# Redesigning a minibinder against a human NTR domain

The target was the NTR domain of human WAP, Kazal, immunoglobulin, Kunitz and NTR domain-containing protein 1.

Target sequence: CPVPRTPPCRACRLRSKLALSLCRSDFAIVGRLTEVLEEPEAAGGIARVALEDVLKDDKMGLKFLGTKYLEVTLSGMDWACPCPNMTAGDGPLVIMGEVRDGVAVLDAGSYVRAASEKRVKKILELLEKQAC

Starting binder: VKKLSKKELEKEKERQVRELREALEAVKEAVRMPPQKLQEEVEKLVEKLKKAGASIRERHLVYQALQFAYKEPGQFVRRIEEIVERRIEAIRAA

A model of the two together, with the target as the first chain:
């Protein structure tokens, strides 16, 4: 018998199309991941994001509330290979997610990318043009 | 480490229950107030939950509910009531 190869942990496939992710999202924010509570038994968790900017917010009114943090539920997480990559990092992230059953949610298909001026400017342009 | 008598333990449980219910009512009153006041009362509730043994998850759920207090105040209130009542049940069952 051939020796079974232990497969490498596969990185989650991110949907790379910014415009599609933005159109599907209920919220899009810029922020820094400050806390992740892993809940492997539920294939999920909770993440806290220190908000730097709210780019789109269809359902929560975050700017009016003035909250410093966004709490998101993580769904469909394999913590041996977390998706999206929810490592508390050095720089800000663009995060797009959905509201499901009255909860802000990220899953394996959610758009999470390093925030750059170019990326944020593109998002704002798309929102102004209502390119959905 | 000092063990409480059964009577002292039950008094402590009922004190915690009373404090949680008072904090919950303060949050519910604050829904009609400016957002800063609401957030202050939620922080007080979270501290009472923590002292009453609430998990990190339970406390995060309060903050998740708060995110909807502007657009869905009824949902917010129902969710914090559920969180507090479940904690009360846990206190009384201990």
């Amino acid at each position: 018998c051939p020796v079974p190869r232990t497969p490498p942990c596969r990185a989650c496939r991110l949907r790379s199309k910014l415009a599609l992710s933005l159109c599907r999202s209920d919220f899009a924010i810029v922020g820094r991941l400050t806390e992740v509570l892993e809940e492997p038994e539920a294939a999920g968790g909770i993440a806290r994001v220190a908000l730097e900017d709210v780019l789109k917010d269809d359902k929560m009114g975050l700017k009016f509330l003035g909250t410093k943090y966004l709490e998101v539920t993580l769904s469909g997480m394999d913590w041996a290979c977390p998706c999206p990559n929810m490592t508390a990092g050095d720089g800000p992230l663009v995060i797009m997610g959905e509201v499901r059953d009255g909860v802000a949610v990220l899953d394996a298909g959610s758009y999470v990318r390093a925030a750059s001026e170019k990326r944020v400017k593109k998002i704002l342009e798309l929102l102004e043009k209502q390119a959905c | 480490v000092k063990k409480l008598s059964k009577k002292e333990l039950e008094k402590e449980k009922e004190r915690q229950v009373r404090e949680l219910r008072e904090a919950l009512e303060a949050v519910k009153e604050a829904v009609r107030m400016p957002p800063q006041k609401l957030q202050e009362e939620v922080e007080k509730l979270v501290e009472k939950l923590k002292k009453a043994g609430a998990s990190i998850r339970e406390r995060h759920l309060v903050y998740q509910a708060l995110q909807f207090a502007y657009k869905e105040p009824g949902q917010f209130v129902r969710r914090i009531e559920e969180i507090v009542e479940r904690r009360i049940e846990a206190i009384r069952a201990a």

All structures and binding effects described here were predicted by computer, not measured.

## Phenylalanine 68 to leucine

The binder's Phe68, on helix 3, rested against the target's Met60, Val99, Gly102 and Val103. Leucine in its place was predicted to diminish binding, so the starting design remained the reference, the best so far. Of those four partners, Leu68 reached only Gly102, probably because it covered less surface than the aromatic ring.

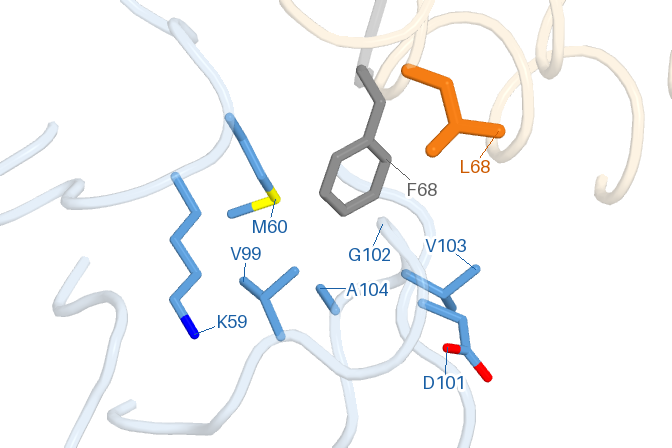
Phenylalanine 68 (old side chain, gray) to leucine (new, orange), with target residues including Met60, Val99, Gly102 and Val103 in blue. Each close-up shows one of several predicted models, with close polar atoms joined by dashes; only those that persist from model to model count as bonds in the text.

## Proline 35 to methionine, tyrosine 63 to arginine, glutamine 64 to leucine, arginine 79 to lysine

Binder Pro35 touched target Phe64 and Leu65, while Tyr63 and Gln64 lay against target Glu71. Gln64 also hydrogen-bonded to target Thr73, and Arg79 to the target backbone at Asp101 and Gly102. Together, the replacements were predicted to diminish binding greatly. No reliable bound structure emerged, and no single change could be blamed.

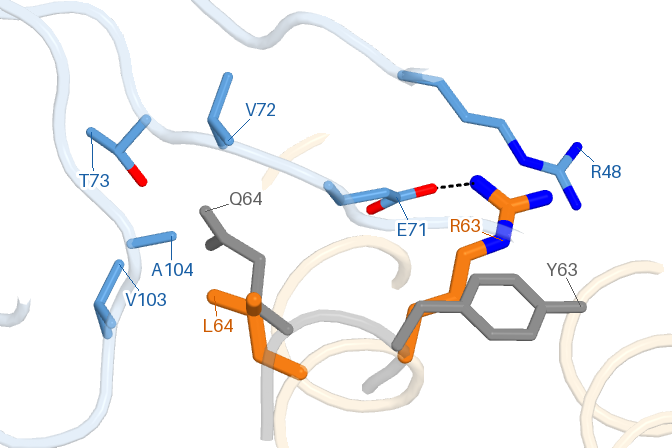
Glutamine 64 to leucine and tyrosine 63 to arginine, with target Arg48, Glu71 and Thr73.

## Proline 35 to phenylalanine, histidine 60 to glutamate, glutamine 64 to tyrosine, lysine 71 to tyrosine

Besides Pro35 and Gln64, this design replaced the binder's His60, which touched target Ile46 and hydrogen-bonded to Glu71, and its Lys71, which lay along target Lys59, Met60 and Gly61. Predicted binding diminished sharply, and the binder's placement became uncertain. Glutamate may have repelled target Glu71, though its effect was not isolated.

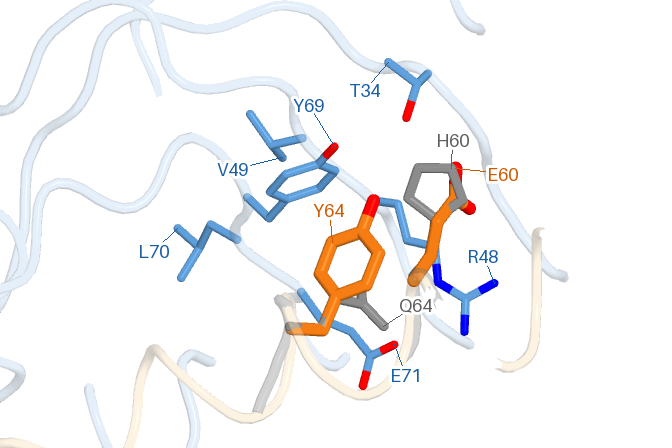
Glutamine 64 to tyrosine and histidine 60 to glutamate, with target Arg48 and Glu71 and the old binder overlaid on the new pose.

## Glutamine 64 to arginine

Here only the binder's Gln64, partner of target Glu71 and Thr73, changed. Arginine was predicted to diminish binding greatly, leaving no dependable model of the complex. The longer, charged side chain probably could not reproduce glutamine's fit and its hydrogen bond to Thr73.

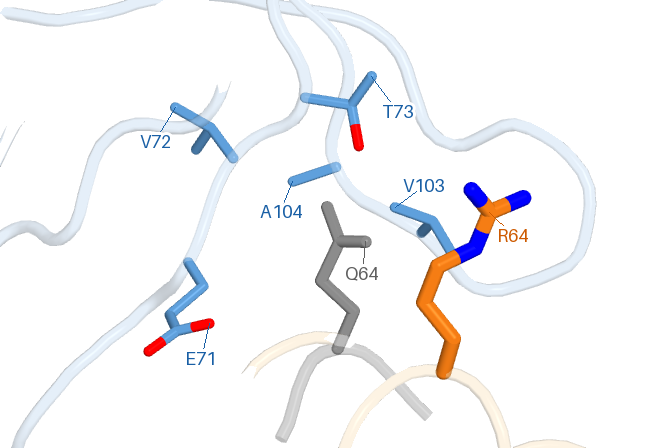
Glutamine 64 to arginine, with target Glu71, Thr73 and Val103.

## Lysine 71 to tyrosine

The binder's Lys71 ran along the target loop from Lys59 to Gly61. Tyrosine left predicted binding about the same, and the reference stood. The ring touched the same three residues, suggesting that this contact did not need a positive charge.

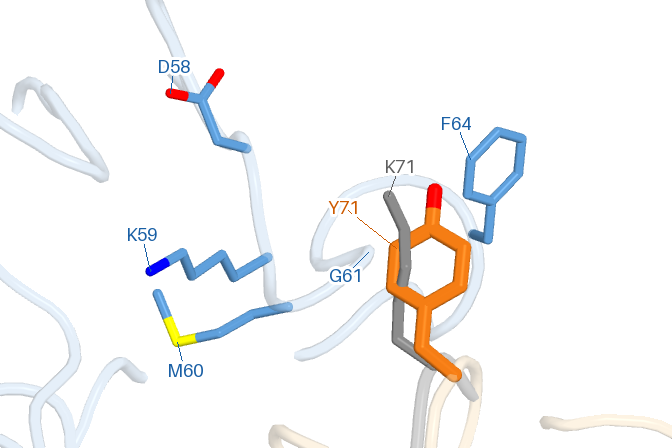
Lysine 71 to tyrosine, with target Lys59, Met60 and Gly61.

## Glutamine 39 to methionine, phenylalanine 68 to arginine, tyrosine 70 to histidine, arginine 79 to lysine

Binder Gln39 touched target Thr67 and hydrogen-bonded to the backbone of Leu65. Binder Tyr70 leaned on target Phe64 and Leu65, while Phe68 and Arg79 met the patch around target Gly102. The combination was predicted to diminish binding severely. It gave no trustworthy pose, so the cause stayed open, though arginine at 68 may have suited the largely nonpolar patch poorly.

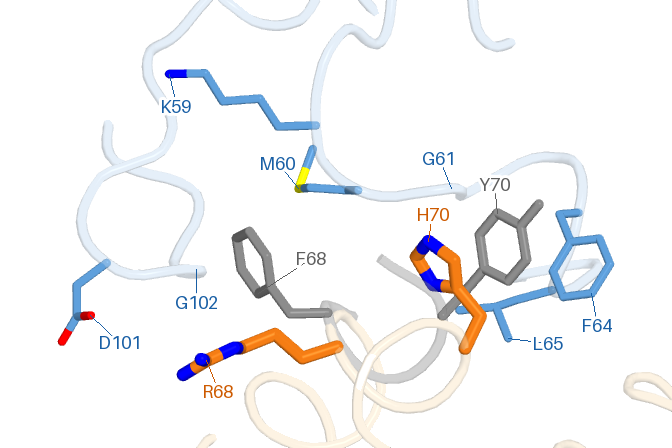
Phenylalanine 68 to arginine and tyrosine 70 to histidine, with target Met60, Phe64, Leu65 and Gly102.

## Proline 35 to isoleucine

Pro35, on the binder's helix 2, sat against target Phe64 and Leu65. With isoleucine there, predicted binding diminished. Ile35 kept Leu65 but lost Phe64, perhaps because a branched side chain fitted that target helix less snugly than proline's compact ring.

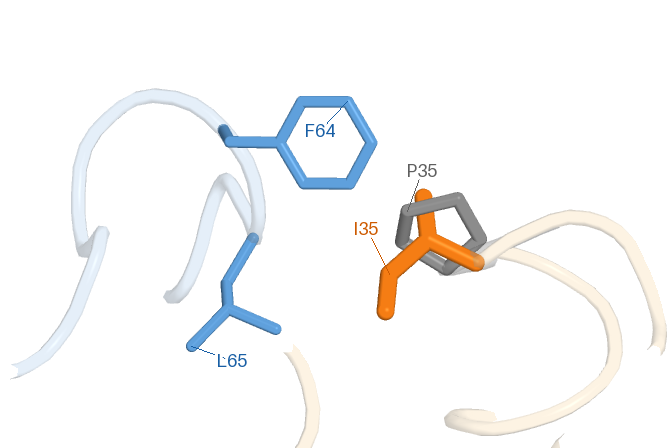
Proline 35 to isoleucine, with target Phe64 and Leu65.

## Glutamate 19 to leucine, glutamine 39 to leucine, phenylalanine 68 to leucine, lysine 71 to tyrosine

Glu19, on the binder's helix 1, had no lasting target contact. Gln39 met target Leu65 and Thr67, Phe68 the patch around target Gly102, and Lys71 the loop around target Met60. This set was predicted to boost binding slightly, and all four replacements entered the reference.

Leu39 kept Thr67 without the hydrogen bond to Leu65, Leu68 touched only Gly102, and Tyr71 met target Lys59 and Met60. Elsewhere, binder Arg79 gained a salt bridge to target Asp101, and binder Leu66 and Tyr70 reached target Thr67 and Gly61, respectively. These gains may have offset the cost Leu68 had shown alone, but no single replacement could take the credit.

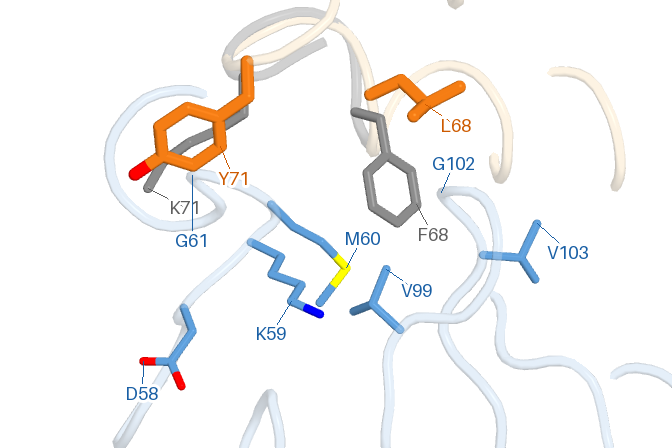
Lysine 71 to tyrosine and phenylalanine 68 to leucine, with target Lys59, Met60 and Gly102.

## Glutamine 36 to glutamate

Gln36, on the binder's helix 2, had no regular partner on the target. Predicted binding was essentially unchanged by glutamate, which was not kept. Glu36 found no partner either, which probably explained the indifference, although a few contacts shifted elsewhere.

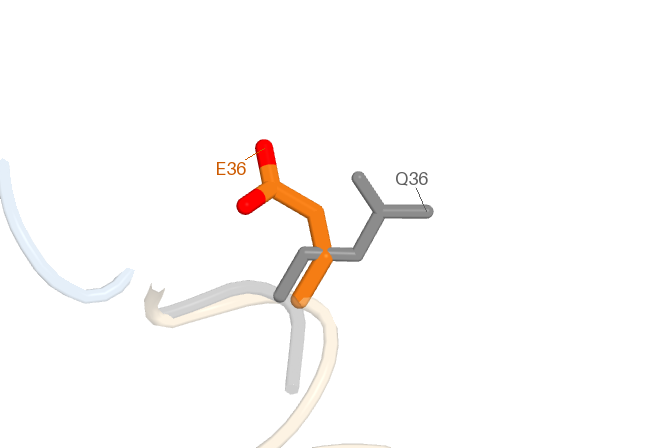
Glutamine 36 to glutamate, with no target residue near enough to draw.

## Histidine 60 to lysine

In the reference, binder His60 hydrogen-bonded to target Glu35 and Glu71 and touched Ile46. Lysine was predicted to boost binding and was carried forward. It formed salt bridges with both glutamates and lay against target Leu37 and Ile46. Unlike histidine, lysine is reliably positive at neutral pH, and pairing with two acids probably outweighed the nearby like charge of target Arg48.

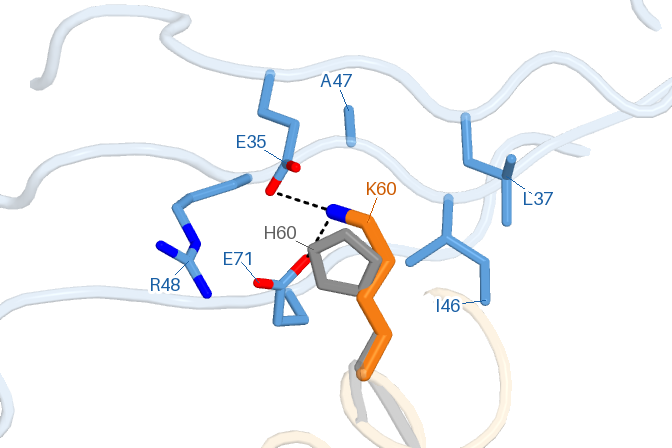
Histidine 60 to lysine, with target Glu35, Leu37, Ile46 and Glu71.

## Glutamine 67 to tyrosine

The binder's Gln67 touched target Met60 and Leu70 and hydrogen-bonded to the backbone of Glu71. Tyrosine diminished predicted binding and was dropped. It kept those contacts and even added a hydrogen bond to the backbone of target Tyr69, so its own contacts did not explain the result. Its bulk may have displaced neighbors, since binder Leu66 lost target Thr67 and binder Tyr70 lost target Leu65.

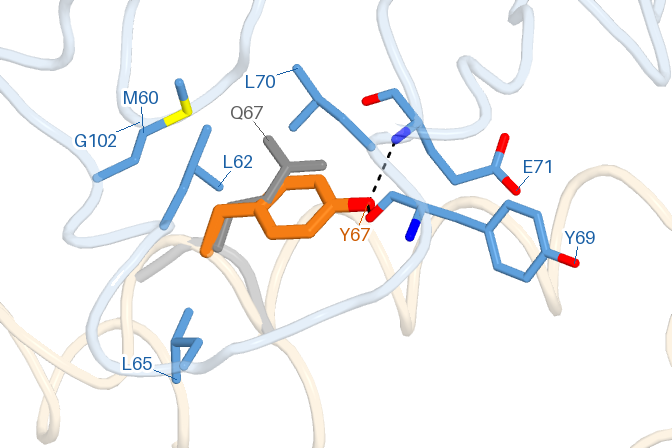
Glutamine 67 to tyrosine, with target Met60, Tyr69, Leu70 and Glu71.

## Glutamine 64 to asparagine

Binder Gln64 now hydrogen-bonded to both target Thr73 and the backbone of Glu71. Asparagine was predicted to diminish binding greatly, and the binder could not be placed with confidence. The same amide on a side chain one carbon shorter probably fell short of those partners.

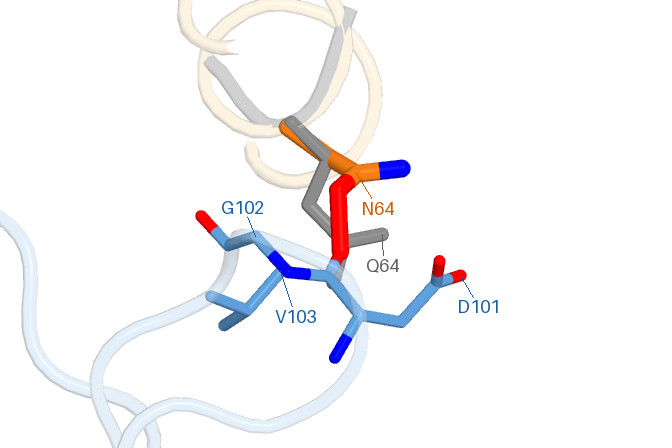
Glutamine 64 to asparagine, with target Asp101, Gly102 and Val103 and the old binder overlaid on the new pose.

## Tyrosine 63 to arginine

The binder's Tyr63 rested on target Glu71. Arginine was predicted to boost binding, making this design the reference. Arg63 itself offered no explanation, since it merely sat near the like-charged target Arg48. The benefit may have arisen nearby: binder Leu61 reached target Ile46, and binder Gln67 gained contact with target Val103 and a hydrogen bond to the backbone of Ala104.

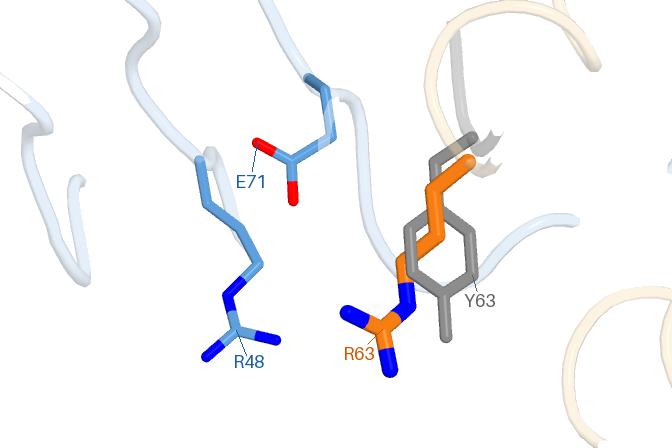
Tyrosine 63 to arginine, with target Arg48 and Glu71.

## Glutamine 64 to histidine

Alongside its hydrogen bonds to target Glu71 and Thr73, binder Gln64 touched target Val103. Under histidine, predicted binding diminished steeply, with no credible bound arrangement. Histidine can form hydrogen bonds, but its rigid ring likely could not match glutamine's geometry.

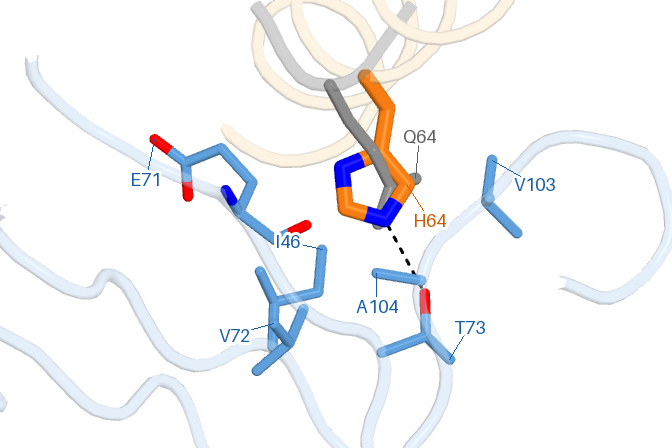
Glutamine 64 to histidine, with target Glu71, Thr73 and Val103.

## The final design and what the predictions favored

The best design carried glutamate 19 to leucine, glutamine 39 to leucine, histidine 60 to lysine, tyrosine 63 to arginine, phenylalanine 68 to leucine and lysine 71 to tyrosine. Together they were predicted to boost binding greatly over the start, with a confidently modelled interface.

Final binder: VKKLSKKELEKEKERQVRLLREALEAVKEAVRMPPQKLLEEVEKLVEKLKKAGASIRERKLVRQALQLAYYEPGQFVRRIEEIVERRIEAIRAA

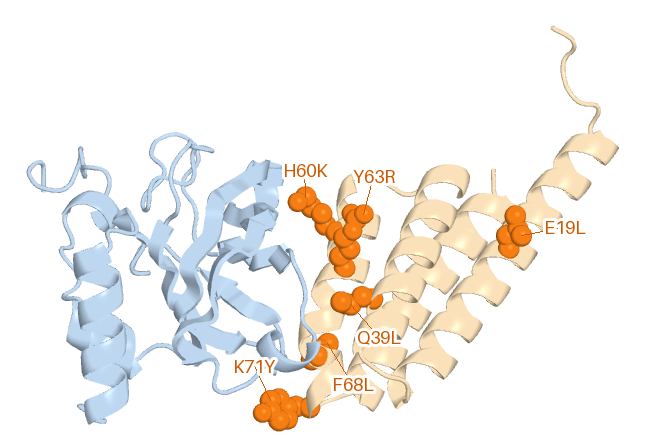
The final complex, with the target pale blue, the binder pale orange and the changed side chains as orange spheres.

The predictions favored an interface carried by the binder's helix 3. They preferred glutamine at 64, hydrogen-bonding to the target strand at Glu71 and Thr73, and a long, positive lysine at 60, bridging target Glu35 and Glu71. Glutamine at 67, which bonded to the target backbone, and arginine at 63 each fared better than tyrosine. At the edge, the binder's compact Pro35 and aromatic Tyr70 covered the target's nonpolar Phe64 and Leu65, while position 71 accepted lysine or tyrosine. Binder Arg57 and Arg79 supplied polar contacts to target Glu39 and Asp101, respectively, though neither was tested alone.

Above all, the predictions argued against replacing the binder's Gln64, even with something similar. They also disfavored a bulky tyrosine at 67, isoleucine at 35, and shrinking Phe68 to leucine without accompanying changes.